Interviewer: The target is a putative transcriptional regulator from Listeriaceae, possibly just one domain of it, and the binder is a nanobody.

Target sequence: MQKRKIDFSCGADVTSSVIGGKWKLQILFRLMDKTIRFNEFRRLIPEITQRMLTLQLRELEEDGIVHREIYHQIPPKVEYSLTDLGESLIPLVRAMCDWGDINKNTIINNRTITKHTKEPSQL

Starting nanobody: QVQLVESGGGLVQAGDSLTLSCAASGRTLRLYRFGWFRQHPGKEREFVASISWFNGKTYYADSVKGRFTISRDDVKNMVYLQMNSLKPEDTAVYYCAAKRSARDVMDVERYSYWGQGTQVTVSS

Structure prediction before any mutation:
């Protein structure tokens, strides 16, 4: 396993390290109120590759955010759920999602206007 | 792994108080939720109380609300069950248990680690 950084400069650095990137917020959003199997994540986030999902879930488990439960049955069942530490992120995840929902069109419009402008913004 | 050892059980009279202790050892104990379950003679284990190590949030079975208090000591790695106003129907073997998932806190089958149990007997 690759070692991840442990020398953090501030609280924002810690939080960014734990939930940052393209996929972890979406994974946490799906775990907010239920236990999820690995293949269910693939259906809920169809853009994620199996390799990337495995990496993201492993990192969340290493950070103590997610718990992986293995049921030794035939066929084997693997489920993921939040720990109590992971549950403490729910207000943050919800706030980030709410902000995104409210501001989606503004962000889309800003990026569309920038792309269609022949004279780039000075900022 | 987590190891759990209960102590503090015994014979008491109805109306008495008793404190059970659970010594926890292992790695990353603060990622666990801890609970107390009890088993009456001839019956299955039933939920009594649980506490999150992370934020101290507690849950209680209706039958013990107002009489029992679960707590933890981060320094000593101890979980306690203070039992007040004990009744003969509280007679049981009491078990300390631990789990990592935050869900299904009252479900005995979701707890992965268990102590050996301590007998509490309440005479009338």
């Amino acid at each position: 396993m690759q070692k991840r950084k442990i020398d953090f400069s501030c609280g924002a650095d810690v939080t960014s390290s734990v939930i940052g990137g393209k996929w972890k917020l979406q994974i946490l959003f799906r775990l907010m109120d239920k236990t999820i199997r690995f293949n269910e994540f693939r259906r809920l986030i169809p853009e994620i590759t199996q390799r990337m999902l495995t990496l993201q879930l492993r990192e969340l488990e290493e950070d103590g955010i997610v718990h992986r439960e293995i049921y030794h049955q035939i066929p084997p069942k693997v489920e993921y759920s939040l720990t109590d530490l992971g549950e403490s992120l729910i207000p943050l995840v919800r706030a980030m999602c709410d902000w995104g929902d409210i501001n989606k069109n503004t962000i889309i419009n800003n990026r569309t206007i920038t792309k269609h402008t022949k004279e780039p913004s000075q900022l | 792994q987590v190891q759990l050892v209960e102590s503090g059980g015994g014979l008491v009279q109805a109306g008495d108080s008793l404190t059970l202790s659970c010594a926890a050892s292992g790695r990353t104990l603060r990622l666990y939720r801890f609970g107390w379950f009890r088993q009456h003679p001839g019956k299955e284990r039933e939920f009594v109380a649980s506490i999150s190590w992370f934020n101290g949030k507690t849950y209680y079975a209706d039958s013990v609300k107002g009489r029992f208090t679960i707590s933890r000591d981060d320094v000593k790695n101890m979980v306690y069950l203070q039992m007040n106003s004990l009744k003969p129907e509280d007679t049981a073997v009491y078990y300390c248990a631990a789990k990592r998932s935050a869900r299904d806190v009252m479900d005995v089958e979701r707890y992965s680690y268990w102590g050996q149990g301590t007998q509490v007997t309440v005479s009338s």

Where does the nanobody sit?

Designer: Against a helix carrying the target's Asp84, Leu85, Glu87 and Ser88, and the neighbouring strands and loops. Numbering runs sequentially along each chain, with no antibody scheme. Every structure and outcome here is computed, and nothing is measured in a lab.

Interviewer: Take S101H+R103W, in CDR3. The binder's Ser101 hydrogen-bonds to the target's Ser81, while Arg103 bonds to the backbone of Asp33 and lies against Lys34.

Designer: The pair is predicted to impair binding, so the starting design remains the current lead. No reliable pose emerges. Rings may disrupt those polar contacts, though neither substitution can be blamed alone.

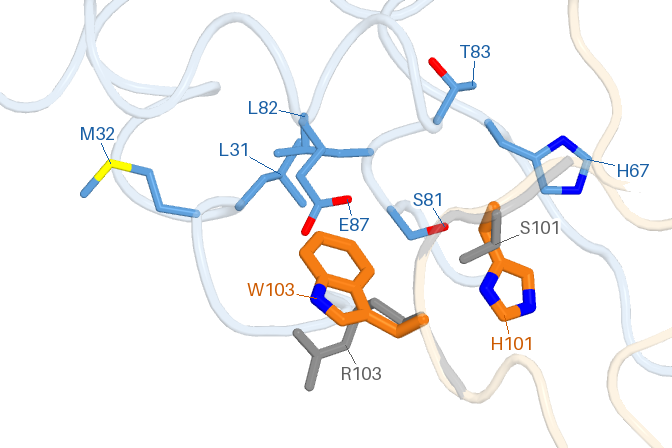
S101H+R103W near the target's His67, Ser81 and Leu82, with old side chains gray, new ones orange and target residues blue. Here and below, any dashes link polar atoms that lie close in one sampled model; the text follows the consensus of the predictions, so the two can differ.

Interviewer: What about Y32H? This CDR1 tyrosine only grazes the target's Asp84.

Designer: It is expected to reduce affinity sharply, leaving the pose uncertain. So faint a contact doesn't explain that; perhaps the tyrosine supports the loop.

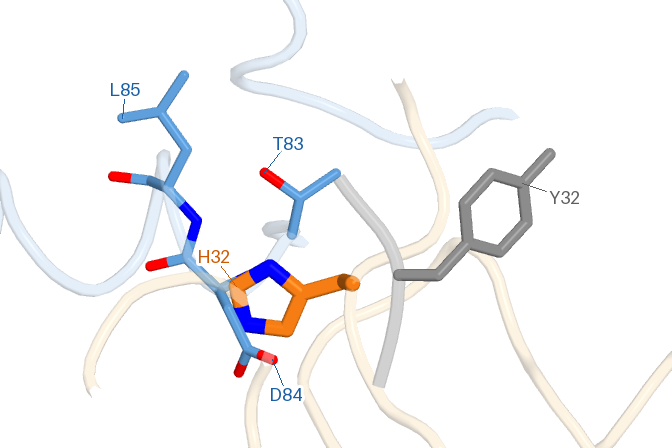
Y32H laid onto the earlier pose, beside the target's Thr83, Asp84 and Leu85.

Interviewer: R103L+R110V replaces the CDR3 arginines that hydrogen-bond to the target's Asp33 backbone and Tyr71.

Designer: Binding is predicted to be impaired, with no dependable placement. Neither new side chain can hydrogen-bond, which may be the cost.

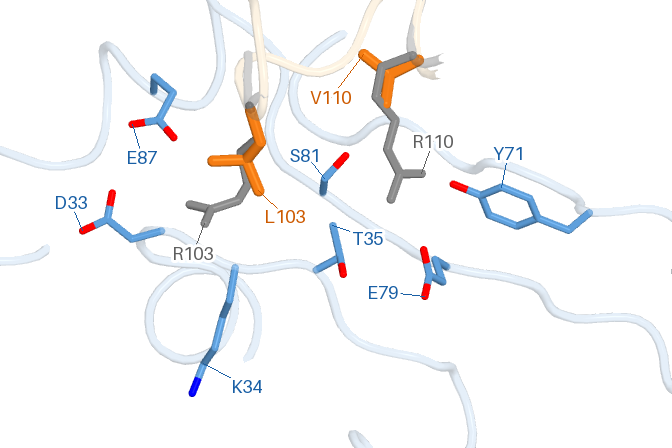
R103L+R110V with the target's Asp33, Lys34 and Tyr71.

Interviewer: And Y32K+S101R, where the old residues brush the target's Asp84 and bond to Ser81?

Designer: That is expected to reduce affinity greatly, and the pose is unresolved. An acidic neighbour apparently isn't enough to make added positive charge useful.

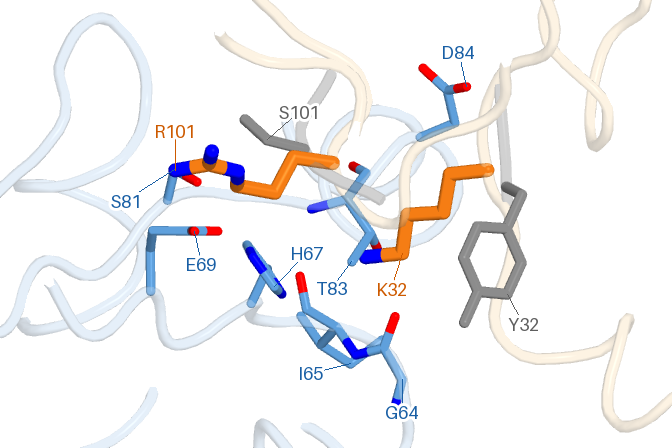
Y32K+S101R laid onto the earlier pose, near the target's His67, Ser81 and Asp84.

Interviewer: In L31V+R110T, CDR1's Leu31 rests on the target's Gly64, and Arg110 bonds to Tyr71.

Designer: This variant is predicted to impair binding and has no trustworthy pose. Threonine may be too short to reach Tyr71, but the two effects can't be separated.

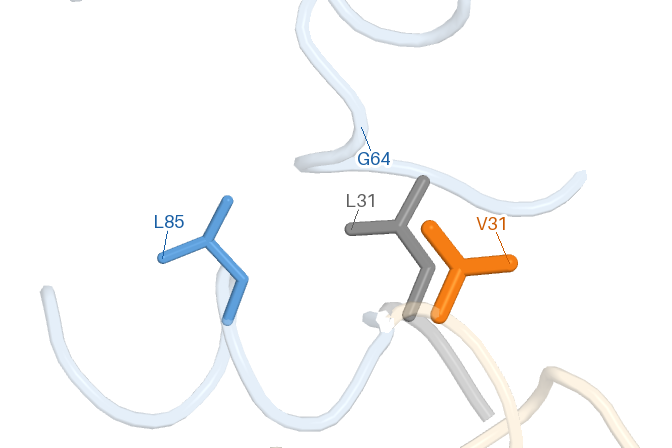
L31V beside the target's Gly64 and Leu85.

Interviewer: How does S101N fare alone, replacing the serine bonded to the target's Ser81?

Designer: It is expected to reduce affinity, and the placement becomes doubtful. Asparagine can hydrogen-bond too, so serine's small size or geometry probably matters.

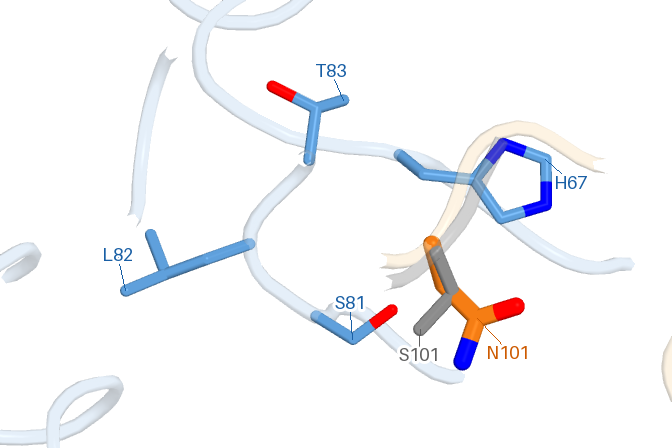
S101N among the target's His67, Ser81, Leu82 and Thr83.

Interviewer: Y32N changes the tyrosine that skims the target's Asp84.

Designer: The prediction is severely impaired binding, without a settled pose. Variants with histidine, lysine or asparagine here all fare badly, suggesting a structural role for Tyr32.

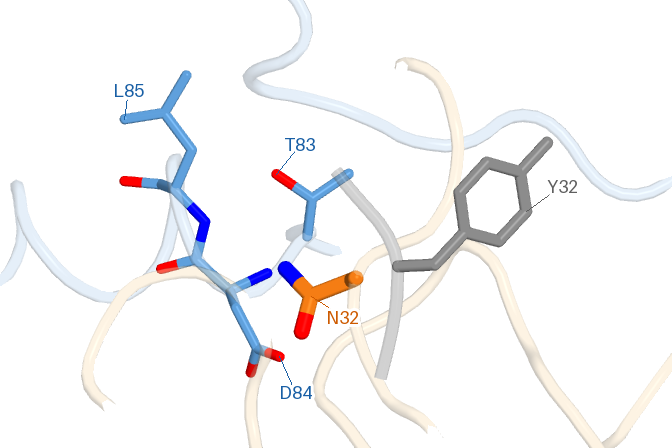
Y32N laid onto the earlier pose, near the target's Thr83, Asp84 and Leu85.

Interviewer: What of S52H+R110Y? CDR2's Ser52 nestles against the target's Asp84 and hydrogen-bonds to it; Arg110 bonds to Tyr71.

Designer: Together they are expected to reduce affinity steeply. Rigid rings may reproduce those bonds poorly, though there is no credible pose to check.

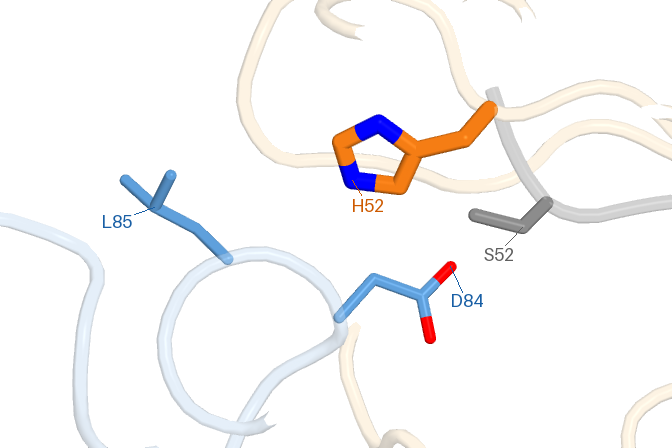
S52H next to the target's Asp84 and Leu85.

Interviewer: Consider A102R. The CDR3 alanine makes a backbone-to-backbone hydrogen bond with the target's Leu82 and sits against Thr83, Asp84 and Glu87.

Designer: It is predicted to impair binding heavily, and no firm pose results. Despite the nearby acids, arginine probably needs too much room where the backbones meet.

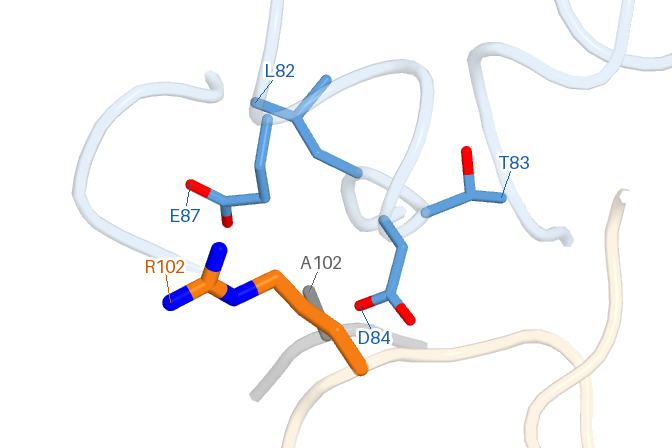
A102R with the target's Leu82, Thr83, Asp84 and Glu87.

Interviewer: L31M+S52N alters the leucine on the target's Gly64 and the serine bonded to Asp84.

Designer: This is expected to enhance affinity and becomes the current lead. Met31 touches Leu85 as well as Gly64, Asn52 hydrogen-bonds to Glu87 instead, and the binder's Arg33, salt-bridged to Asp84 from the start, now also presses against it. Both longer reaches may contribute.

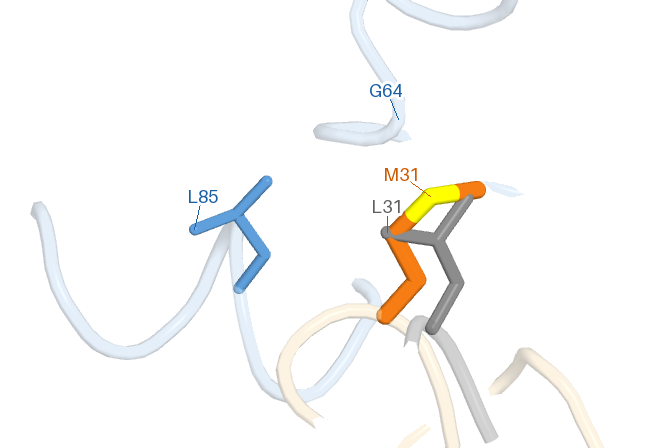
L31M beside the target's Gly64 and Leu85.

Interviewer: On that lead, N52R replaces the asparagine bonded to the target's Glu87.

Designer: Affinity is expected to be much reduced, so Asn52 stays. The pose is unreliable, and the contacts offer no explanation, since arginine ought to complement glutamate.

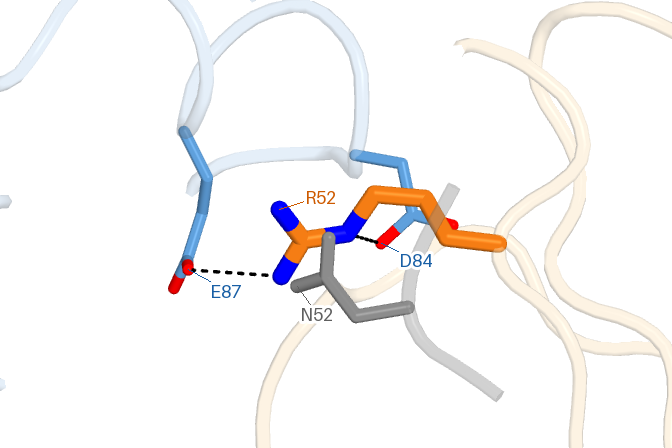
N52R near the target's Asp84 and Glu87.

Interviewer: And F54N? In the current lead, this CDR2 phenylalanine leans on the target's Ser88.

Designer: Predicted binding is essentially unchanged, and the lead keeps Phe54. Asn54 still meets Ser88 and adds a hydrogen bond to Asp84's backbone, perhaps offsetting the lost ring.

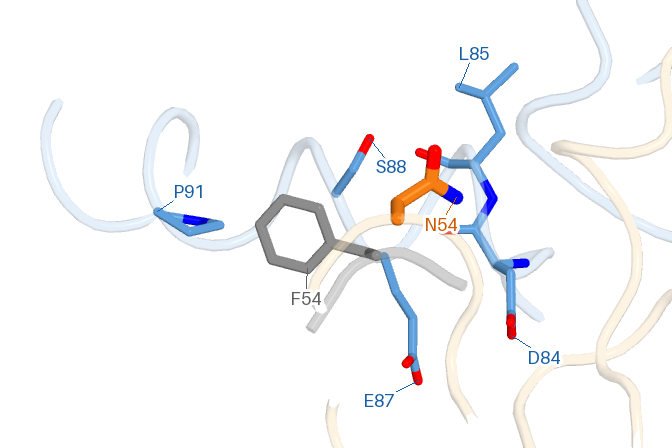
F54N with the target's Asp84, Glu87, Ser88 and Pro91.

Interviewer: In I51F+R110H, CDR2's Ile51 scarcely reaches the target's Asp84, while Arg110 both bonds to and lies against Tyr71.

Designer: The combination is predicted to impair binding drastically, with no convincing pose. Histidine may fall short of Tyr71, or phenylalanine may disturb the nanobody's own packing.

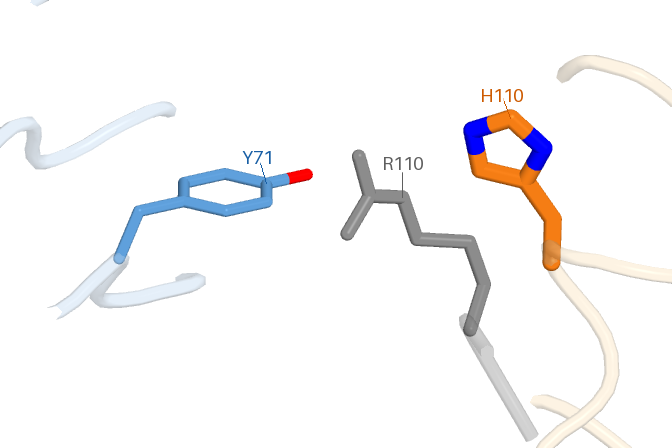
R110H beside the target's Tyr71.

Interviewer: R30N+R110N changes that same arginine on Tyr71, plus a CDR1 arginine that lightly touches the target's Asp84 and Leu85.

Designer: It is expected to reduce affinity, so L31M+S52N still leads. Neither asparagine holds a consistent contact with the target. Every variant replacing Arg110 loses ground, suggesting its reach matters, though each carries a second substitution.

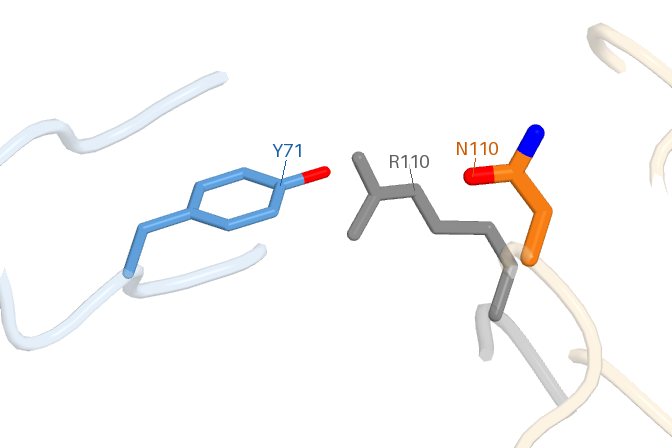
R110N near the target's Tyr71.

Interviewer: What happens with M31V+F54W? Met31 rests on the target's Gly64 and Leu85, and Phe54 on Ser88.

Designer: These are predicted to improve binding, and both join the current lead. Val31 keeps those contacts, adds Thr83 and forms a backbone-to-backbone hydrogen bond with Asp84. Trp54 spreads over Glu87, Ser88 and Pro91. Compact valine may let CDR1 approach while the larger ring covers more helix, but neither gets sole credit. Valine also appears in the weaker L31V+R110T, so its companions seem to matter.

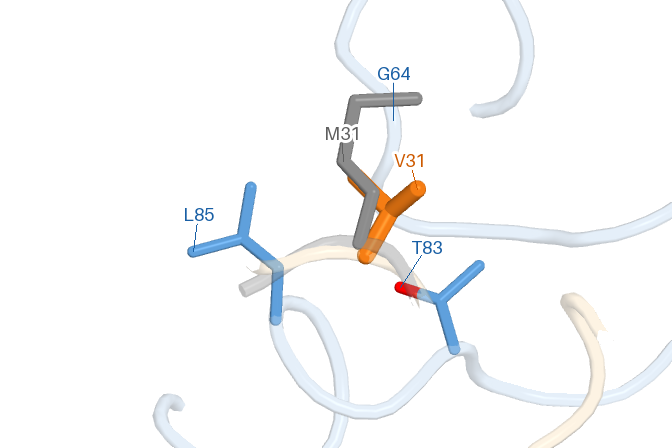
M31V with the target's Gly64, Thr83 and Leu85.

Interviewer: Now N52R on this lead, where Asn52 only brushes the target's Asp84 and Glu87.

Designer: Here it is expected to enhance affinity, and it is carried forward. Arg52 forms a salt bridge with Glu87. Trp54 gains a hydrogen bond to Glu87, touches Asp84 and bonds to it through its own backbone, while Arg33 loses its close packing on Asp84. The same substitution fares badly alongside Met31 and Phe54, so Val31, Trp54 or both probably set a pose that accommodates arginine.

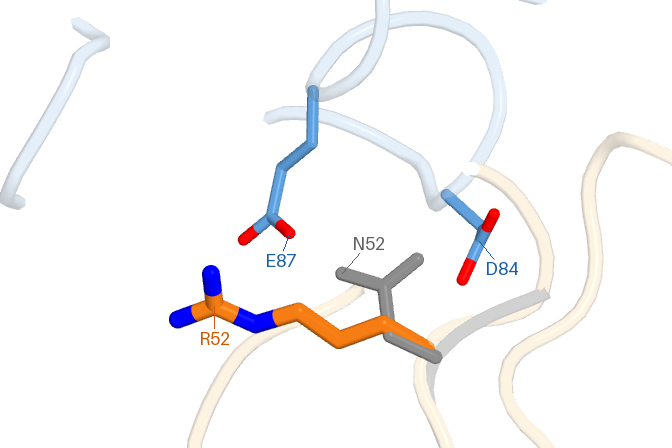
N52R beside the target's Asp84 and Glu87.

Interviewer: Which design is best overall?

Designer: That one, L31V+S52R+F54W relative to the start. Its modelled interface is confident, and it is predicted to improve binding greatly over the starting design.

Final sequence: QVQLVESGGGLVQAGDSLTLSCAASGRTLRVYRFGWFRQHPGKEREFVASIRWWNGKTYYADSVKGRFTISRDDVKNMVYLQMNSLKPEDTAVYYCAAKRSARDVMDVERYSYWGQGTQVTVSS

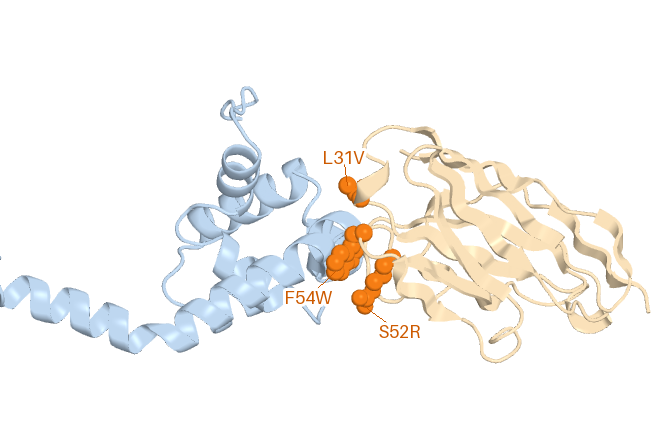
The final complex, with the target pale blue, the binder pale orange and side chains that differ from the start as orange spheres.

Interviewer: So what does this target want from a binder?

Designer: The predictions favor positive charge facing its acidic helix: the binder's Arg33 salt-bridges to Asp84 and Glu87, and Arg52 to Glu87. That second arginine is favored in the company of a compact hydrophobic residue at 31, against the target's Gly64, Thr83 and Leu85, and a broad aromatic at 54, reaching Ser88 and Pro91. The backbones of binder residues 30, 31, 53 and 54 add hydrogen bonds to Asp84 or Leu85.

In CDR3, they favor small Ser101 and Ala102 against the target's Ser81 and Leu82. Long arginines flank them, with Arg100 on the target's His67, Arg103 bonded to Asp33 and Thr35, and Arg110 on Tyr71, although the evidence for 103 and 110 comes from paired substitutions and 100 is never varied. They disfavor enlarging 101 or 102, swapping Tyr32 for histidine, lysine or asparagine, and adding positive charge merely because an acid is nearby.